# Engineering a nanobody against a bacterial STAS domain-containing protein

The target was a bacterial STAS domain-containing protein, or possibly a single domain of it.

Target sequence: MLRITITTRPEGVTVALEGRLAGPWVDELARCWKALTVTQDARAVCVELDAVTFIDAAGKALLGTMHEQGVALAASGCMTRAILEEIREH

Starting nanobody sequence: EVQLVESGGGLVQPGGSLRLSCAASGFDVIYNTMAWFRQAPGKEREGVSGIISILGDTYYADSVKGRFTISSDNAKNTVYLQMNSLRPEDTAVYYCARGAIFIDGWWDESEYDYWGKGTLVTVSS

The two are predicted to dock like this:
């Protein structure tokens, strides 16, 4: 189960992810991201990963694509920071 | 502060139509799951229709499919329920509710964290 929370700020949006970014939930995040690009500049989007407990290969690929388009990825936990460093190396 | 204000209820004859509105404040409708629930006297509250505006997804209970249409005006931060071909069994208090953008079961009232006070719809001759 993945929970996605989108909070609007004057300068953009924060996308908070909670749980497992894996399986069908990667597709749901991708649908949400595609829809967000209609209304938001990617550089105004920040994805918060601290409540994520697991990310599969497809999830890492999606986050990498979003990051390449300018989305900020935020994580402070040991496991999520390691995943973030892996994404940034590509 | 999150608020949901329903309006548009009233008395209507069978076969008639009503349009309910849910004006939201304190959050953006486009980034949330919004739903209509109803509770008839002596019955449990039940899901009627749901919408995830940013994705264009809509949901309906079997009892209202083809008669009710859910929509949103994201610029006005408002959700609508167009109710056509109304029947006496549609008589209920209708509630607007908000949940996270992805929830487990749109019909499950436990997935919604904010509720309006409701608007009464009475269908009788």
């Amino acid at each position: 189960m993945l929970r996605i929370t989108i909070t609007t700020r004057p300068e953009g949006v924060t996308v908070a992810l909670e749980g497992r970014l894996a399986g069908p939930w990667v597709d749901e995040l991708a649908r949400c991201w595609k829809a967000l690009t209609v209304t938001q500049d990617a550089r105004a989007v920040c994805v918060e990963l601290d409540a994520v407990t697991f990310i599969d290969a497809a999830g890492k690929a999606l986050l990498g694509t979003m990051h390449e388009q300018g989305v900020a990825l935020a994580a402070s936990g040991c496991m999520t920071r390691a995943i973030l460093e892996e994404i940034r190396e590509h | 502060e999150v608020q949901l204000v329903e309006s548009g209820g009233g008395l209507v004859q069978p076969g008639g139509s009503l349009r309910l509105s849910c004006a939201a404040s304190g959050f953006d409708v486009i980034y949330n799951t919004m739903a209509w629930f109803r509770q008839a006297p002596g019955k449990e509250r039940e899901g009627v229709s749901g919408i995830i505006s940013i994705l264009g997804d809509t949901y309906y209970a079997d009892s209202v499919k083809g008669r009710f249409t859910i929509s949103s005006d994201n610029a006005k931060n408002t959700v609508y329920l167009q109710m056509n071909s109304l029947r006496p069994e549609d008589t209920a208090v209708y509630y607007c509710a908000r949940g996270a953008i992805f929830i487990d079961g749109w019909w499950d009232e436990s997935e919604y964290d904010y509720w309006g006070k409701g608007t009464l719809v009475t269908v009788s001759s």

The site combined the target's N-terminal strand, including Arg3, Ile4, Ile6 and Thr8, with a helical face bearing Trp25, Glu28, Arg31, Cys32, Ala35 and Leu36. Residues are numbered sequentially along each chain, without an antibody numbering scheme, and the nanobody's binding loops are called CDR1, CDR2 and CDR3. All structures and all effects of sequence changes were computational predictions, not measurements. Each trial was compared with the parent sequence, the best design up to that point.

## Trial 1: Tyr31Arg

The change Tyr31Arg in CDR1 was predicted to impair binding severely. The tyrosine had rested against the target's Ile6, Val13 and Leu36, whereas the arginine variant could not be placed reliably. This hydrophobic patch probably offered little to repay the cost of stripping water from a charged group, and Tyr31 was retained.

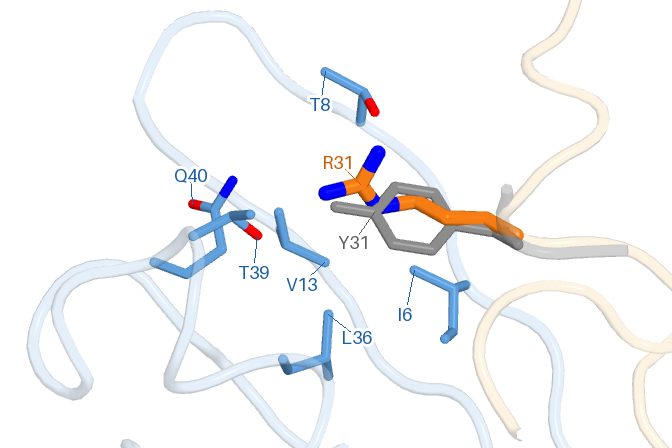
Tyr31Arg near target Ile6, Val13 and Leu36, with the old side chain in gray, the new one in orange and target residues in blue. Dashes in these pictures mark polar contacts in a single prediction; a bond that most other predictions lack is treated as absent in the text.

## Trial 2: Tyr31Glu

With Tyr31Glu, predicted affinity fell sharply. No dependable binding arrangement emerged, and the change was discarded. Since both charges fared badly, the likely problem was the loss of a ring suited to the nonpolar patch, compounded by charge of either sign.

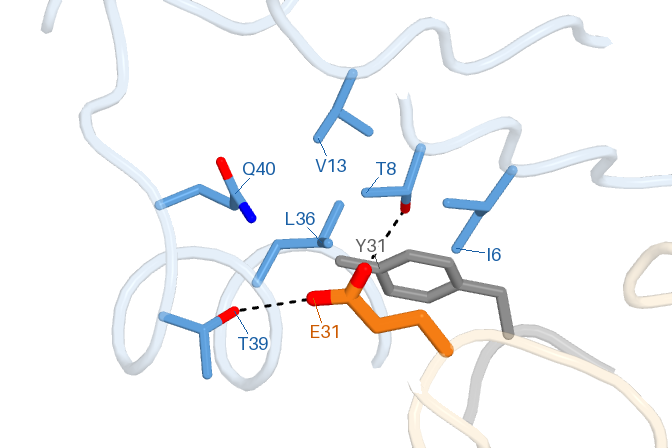
Tyr31Glu beside target Ile6, Val13 and Leu36.

## Trial 3: Tyr31Gln

Tyr31Gln lowered predicted affinity, though less than the charged replacements had. The nanobody's position was again uncertain. A neutral amide is easier to bury than a charge, but it presumably could not replace the ring's broad packing surface. The starting design remained the parent sequence.

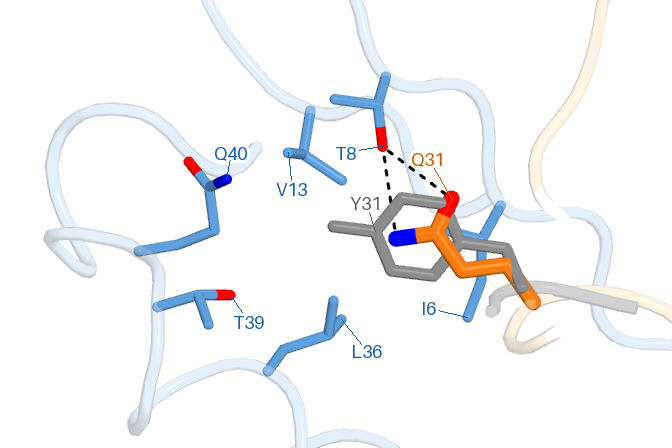
Tyr31Gln beside target Ile6, Val13 and Leu36.

## Trial 4: Asp28Glu, Leu55Glu, Asp104Asn and Glu111Tyr

Together, Asp28Glu, Leu55Glu, Asp104Asn and Glu111Tyr were predicted to impair binding greatly. In the parent sequence, Asp28 in CDR1 hydrogen-bonded to target Thr8, and Leu55 in CDR2 lay against target Arg31 and Cys32. In CDR3, Asp104 and Glu111 grazed target Met1 and Arg3, respectively. The variant gave no reliable complex and was set aside. A glutamate at binder position 55 may have been repelled by target Glu28, but no single change could be blamed.

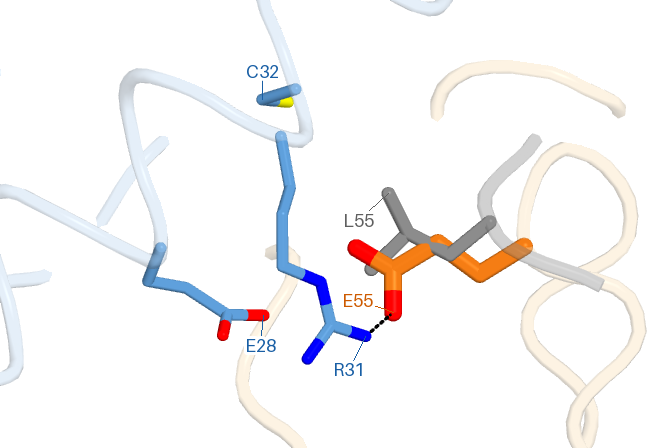
Leu55Glu with target Glu28, Arg31 and Cys32.

## Trial 5: Phe102Ala

The change Phe102Ala in CDR3 was predicted to improve binding greatly. The phenylalanine had made no consistent target contact, and the alanine only brushed target Met1, Leu2, Arg3 and Glu28, while binder Tyr31 lost its contact with target Val13. These contacts did not explain so large a gain. Possibly, removing the bulky ring let the loop settle more easily against the target. The variant became the parent sequence.

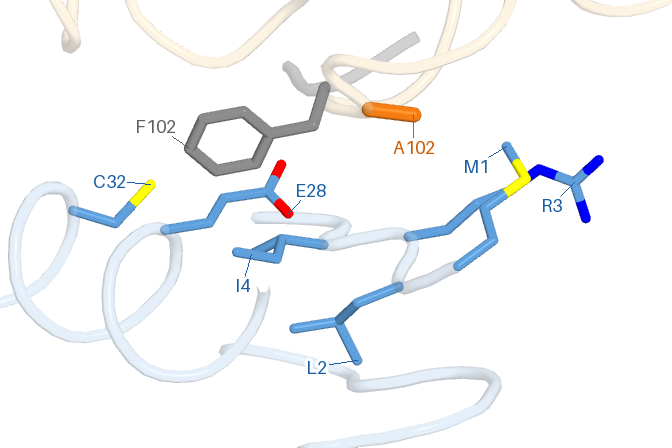
Phe102Ala with target Met1, Leu2, Arg3 and Glu28.

## Trial 6: Ile54Leu, Leu55His, Ala100Pro and Ala102Leu

With Ile54Leu, Leu55His, Ala100Pro and Ala102Leu, predicted affinity rose. In CDR2, Leu54 kept the isoleucine's contacts with target Ala35 and Leu36 and also reached Cys32. Binder Leu55 had packed against target Arg31 and Cys32, with a backbone hydrogen bond to Arg31. His55 packed against both of these and Glu28, and hydrogen-bonded to Glu28 and Arg31. In CDR3, Pro100 turned a light touch on target Arg3 into packing, while Leu102 remained peripheral.

Histidine, which can both pack and hydrogen-bond, plausibly suited this partly charged helical surface, although its contribution was not isolated. Binder Asp57 also came close to the like-charged target Glu28, a possible cost. All four changes were carried forward.

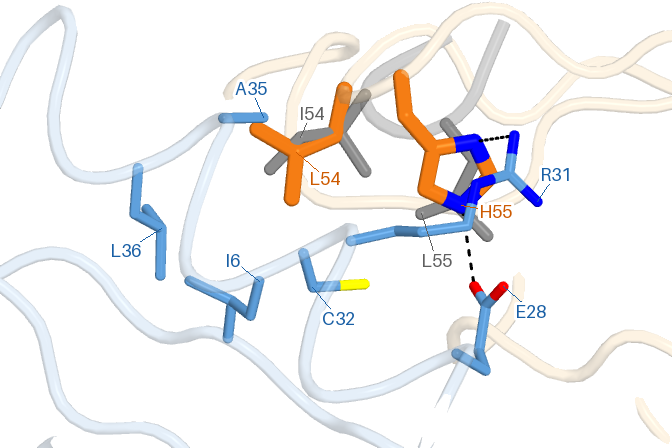
Leu55His and Ile54Leu with target Glu28, Arg31, Cys32, Ala35 and Leu36.

## Trial 7: Asp28Glu and Pro100Tyr

Pairing Asp28Glu with Pro100Tyr was predicted to impair binding. The binder's new Glu28 hydrogen-bonded to target Thr8, which the aspartate had only grazed. Tyr100 packed against target Arg3 as the proline had, and binder Leu102 now did so too. The contacts therefore did not account for the decline, which may have reflected the loss of proline's restraint on the loop. Neither change was kept.

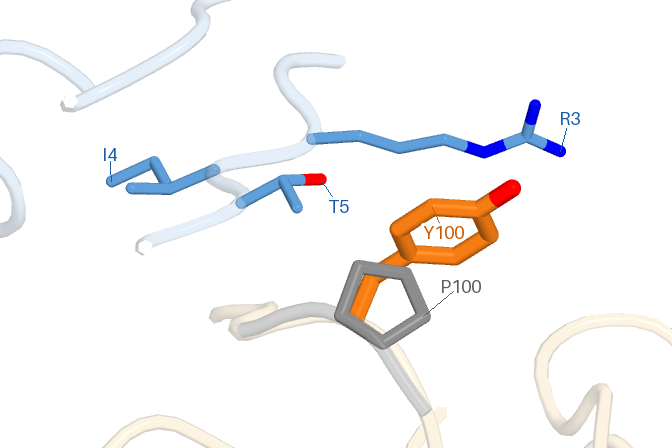
Pro100Tyr with target Arg3, Ile4 and Thr5.

## Trial 8: His55Leu and Pro100Gly

After His55Leu and Pro100Gly, predicted affinity fell. Leu55 still lay against target Arg31 and Cys32 but lacked the histidine's hydrogen bonds, and Gly100 lost the packing on target Arg3. Binder Leu54 also lost its packing against target Cys32, as did binder Ile103 against target Trp25. Missing polar contacts and a more flexible CDR3 could both have contributed. The parent sequence stood.

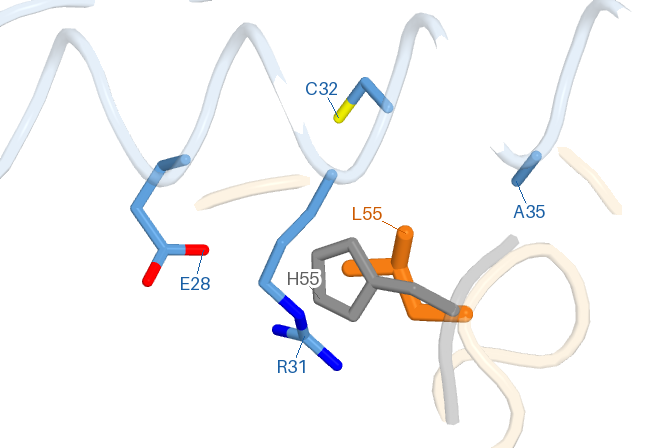
His55Leu with target Glu28, Arg31 and Cys32.

## Trial 9: Tyr31His, Leu54Val, His55Lys and Glu111Gln

The combination of Tyr31His, Leu54Val, His55Lys and Glu111Gln caused a steep fall in predicted affinity. In the parent sequence, Tyr31 contacted target Ile6, Thr8, Val13 and Leu36 and hydrogen-bonded to Gln40. Leu54 and His55 held the helical face, and Glu111 formed a salt bridge with target Arg3. The variant had no trustworthy placement and was dropped. Smaller side chains at positions 31 and 54 may have weakened packing, and neutral glutamine could not preserve a salt bridge.

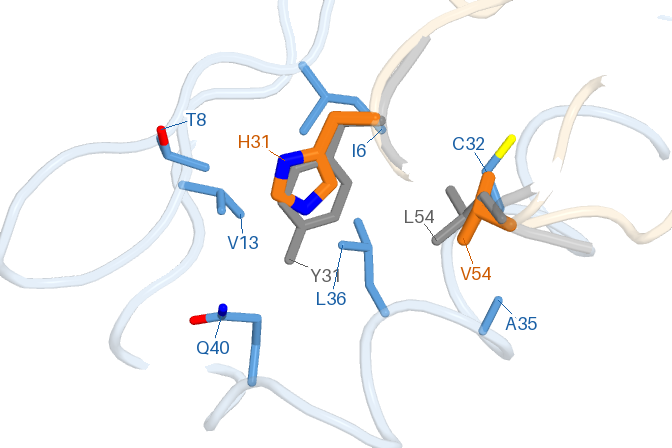
Tyr31His and Leu54Val, with the variant overlaid on the parent's pose, near target Ile6, Val13, Cys32, Ala35 and Leu36.

## Trial 10: Ile52Thr, Leu54Phe, Leu102Ile and Ile103Val

Ile52Thr, Leu54Phe, Leu102Ile and Ile103Val were jointly predicted to impair binding severely. Binder Ile52 and Leu102 had made only marginal contacts, whereas Leu54 had fitted against target Cys32, Ala35 and Leu36, and Ile103 against target Trp25 and Glu28. Phenylalanine may have been too bulky for the leucine's place, but with several changes and no reliable complex, this remained a conjecture. None was adopted.

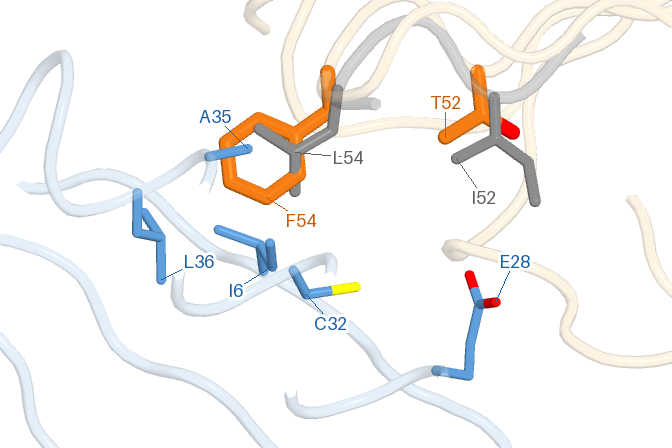
Leu54Phe and Ile52Thr with target Glu28, Cys32, Ala35 and Leu36.

## Trial 11: Tyr31Phe, Leu54Tyr, Pro100Asn and Glu111Asp

When Tyr31Phe, Leu54Tyr, Pro100Asn and Glu111Asp were introduced, predicted affinity dropped sharply. The binding geometry became uncertain, so only the old contacts offered clues. Phe31 lacked the hydroxyl that had probably bonded to target Gln40, and Tyr54 put a large ring where leucine had met the helix. Asn100 and the shorter Asp111 both altered partners of target Arg3. Any of these could have mattered, and the parent sequence was retained.

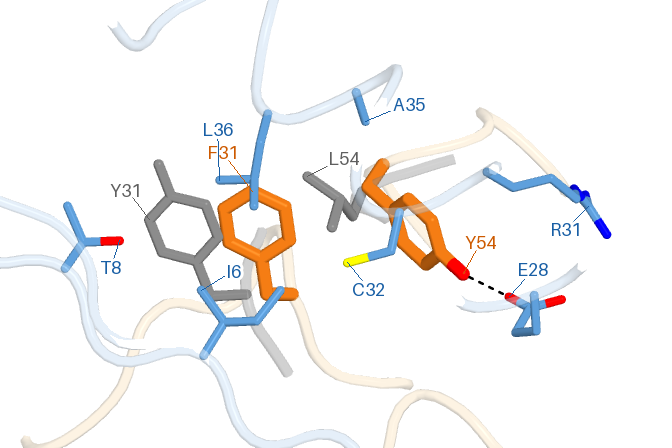
Tyr31Phe and Leu54Tyr with target Ile6, Thr8, Cys32, Ala35 and Leu36.

## Trial 12: Ile103Gly and Asp104Thr

Pairing Ile103Gly with Asp104Thr in CDR3 was predicted to improve binding. Gly103 gave up the isoleucine's packing against target Trp25 and Glu28, and Thr104, like the aspartate, only skimmed the surface near Trp25. Elsewhere, binder Leu102 gained a backbone hydrogen bond to target Trp25, and Glu111 added packing against target Arg3. Binder Tyr31 and His55 stopped packing against target Leu36 and Glu28, respectively.

Glycine permits backbone angles that isoleucine disfavors, so a better-seated loop may have outweighed the lost packing, though the threonine could also have helped. Both changes entered the parent sequence.

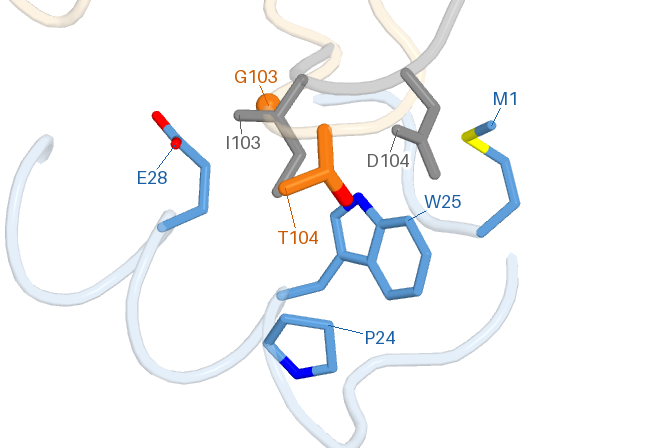
Ile103Gly and Asp104Thr with target Met1, Pro24, Trp25 and Glu28.

## Trial 13: His55Leu and Pro100Ala

The reversions His55Leu and Pro100Ala lowered predicted affinity. Leu55 preserved the packing against target Arg31 and Cys32 but lost the hydrogen bond to Glu28. Ala100 no longer packed against target Arg3 and merely brushed Ile4 and Thr5. Other contacts were exchanged: binder Asp28 gained a hydrogen bond to target Thr8, for example, while Leu102 lost its bond to target Trp25. As in trial 8, the result supported keeping His55 and Pro100 without separating their contributions.

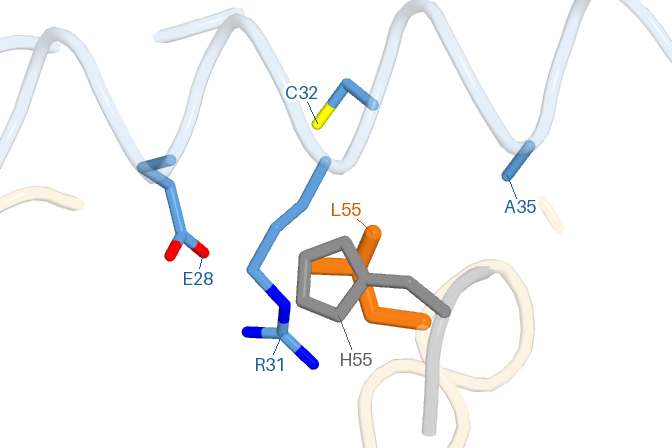
His55Leu with target Glu28, Arg31, Cys32 and Ala35.

## Trial 14: Tyr31Phe, Tyr59Ile, Leu102Tyr and Gly105Tyr

Together, Tyr31Phe, Tyr59Ile, Leu102Tyr and Gly105Tyr were predicted to impair binding greatly. Binder Tyr31 had rested on target Ile6 and Thr8, Leu102 had made its backbone hydrogen bond to target Trp25, and Tyr59 and Gly105 had made only glancing contacts. The variant could not be positioned with confidence and was discarded. New rings may have crowded CDR3, consistent with the earlier benefit of removing Phe102, but the cause was not isolated.

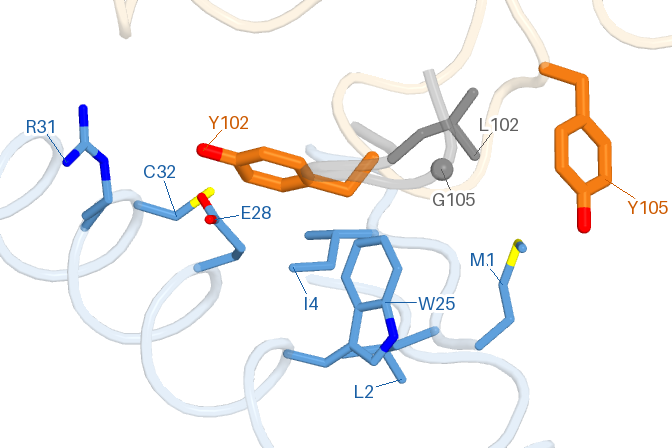
Leu102Tyr and Gly105Tyr with target Met1, Leu2, Trp25 and Glu28.

## Trial 15: Leu54Tyr and Glu111Tyr

With Leu54Tyr and Glu111Tyr, predicted affinity fell steeply. No convincing complex emerged. Tyr54 may have overfilled the space beside target Cys32, Ala35 and Leu36, while Tyr111 removed the charge that had paired with target Arg3. The parent sequence was unchanged.

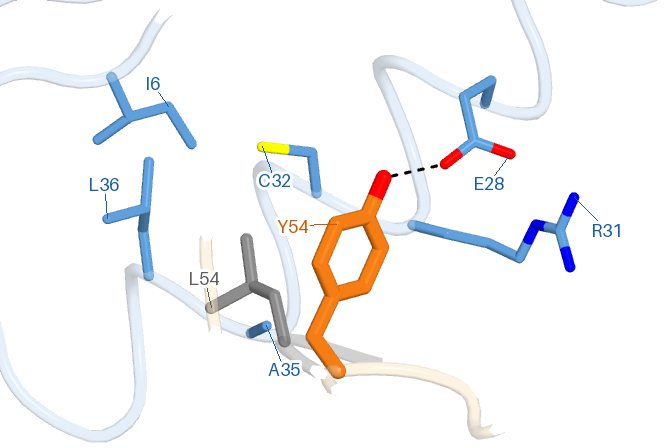
Leu54Tyr with target Cys32, Ala35 and Leu36.

## Trial 16: His55Glu and Ile101Trp

His55Glu and Ile101Trp were together predicted to impair binding severely. In CDR3, Ile101 had bridged strand and helix, packing against target Ile4, Ile6, Glu28 and Cys32 and sharing a main-chain hydrogen bond with Ile4. Tryptophan was probably too large for this space, and Glu55 put a negative charge where histidine had bonded to target Glu28. The variant yielded no reliable structure of the complex to test either explanation, and it was not kept.

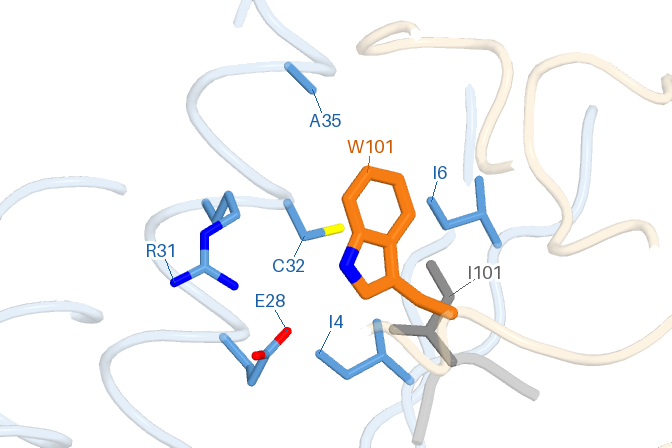
Ile101Trp with target Ile4, Ile6, Glu28 and Cys32.

## The resulting design

The best design was that of trial 12, which differed from the start by Ile54Leu, Leu55His, Ala100Pro, Phe102Leu, Ile103Gly and Asp104Thr. Its predicted affinity was far higher than that of the starting nanobody, and its interface was modelled with confidence.

Final nanobody sequence: EVQLVESGGGLVQPGGSLRLSCAASGFDVIYNTMAWFRQAPGKEREGVSGIISLHGDTYYADSVKGRFTISSDNAKNTVYLQMNSLRPEDTAVYYCARGPILGTGWWDESEYDYWGKGTLVTVSS

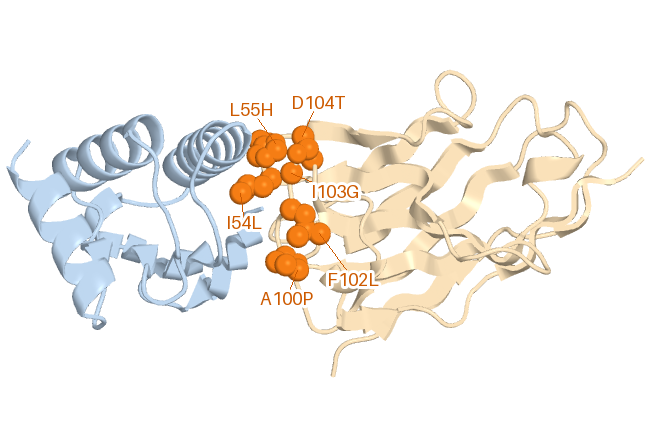
The whole final complex, with the target in pale blue, the nanobody in pale orange and side chains that differ from the start as orange spheres.

## What this target wants from a binder

The predictions favored a binder that spanned strand and helix with closely fitted hydrophobic side chains. Aromatic Tyr31 lay over target Ile6 and Thr8, aliphatic Leu54 met target Cys32, Ala35 and Leu36, and Ile101 sat between the two elements with its backbone bonded to target Ile4. Polar partners surrounded this core: His55 hydrogen-bonded to target Glu28, while the acidic Asp57 and Glu111 formed salt bridges with target Arg31 and Arg3, respectively. In CDR3, loop shape seemed to matter alongside direct contact, with proline favored at position 100, a nonaromatic residue at 102, and glycine and threonine at 103 and 104.

The clearest features to avoid, each tested by single changes, were arginine, glutamate or glutamine at binder position 31 and phenylalanine at 102. The predictions also disfavored variants with an aromatic ring at 54, a charged replacement at 55, tryptophan at 101 or a substitute for Glu111, although these were seen only alongside other changes and remain less certain guides.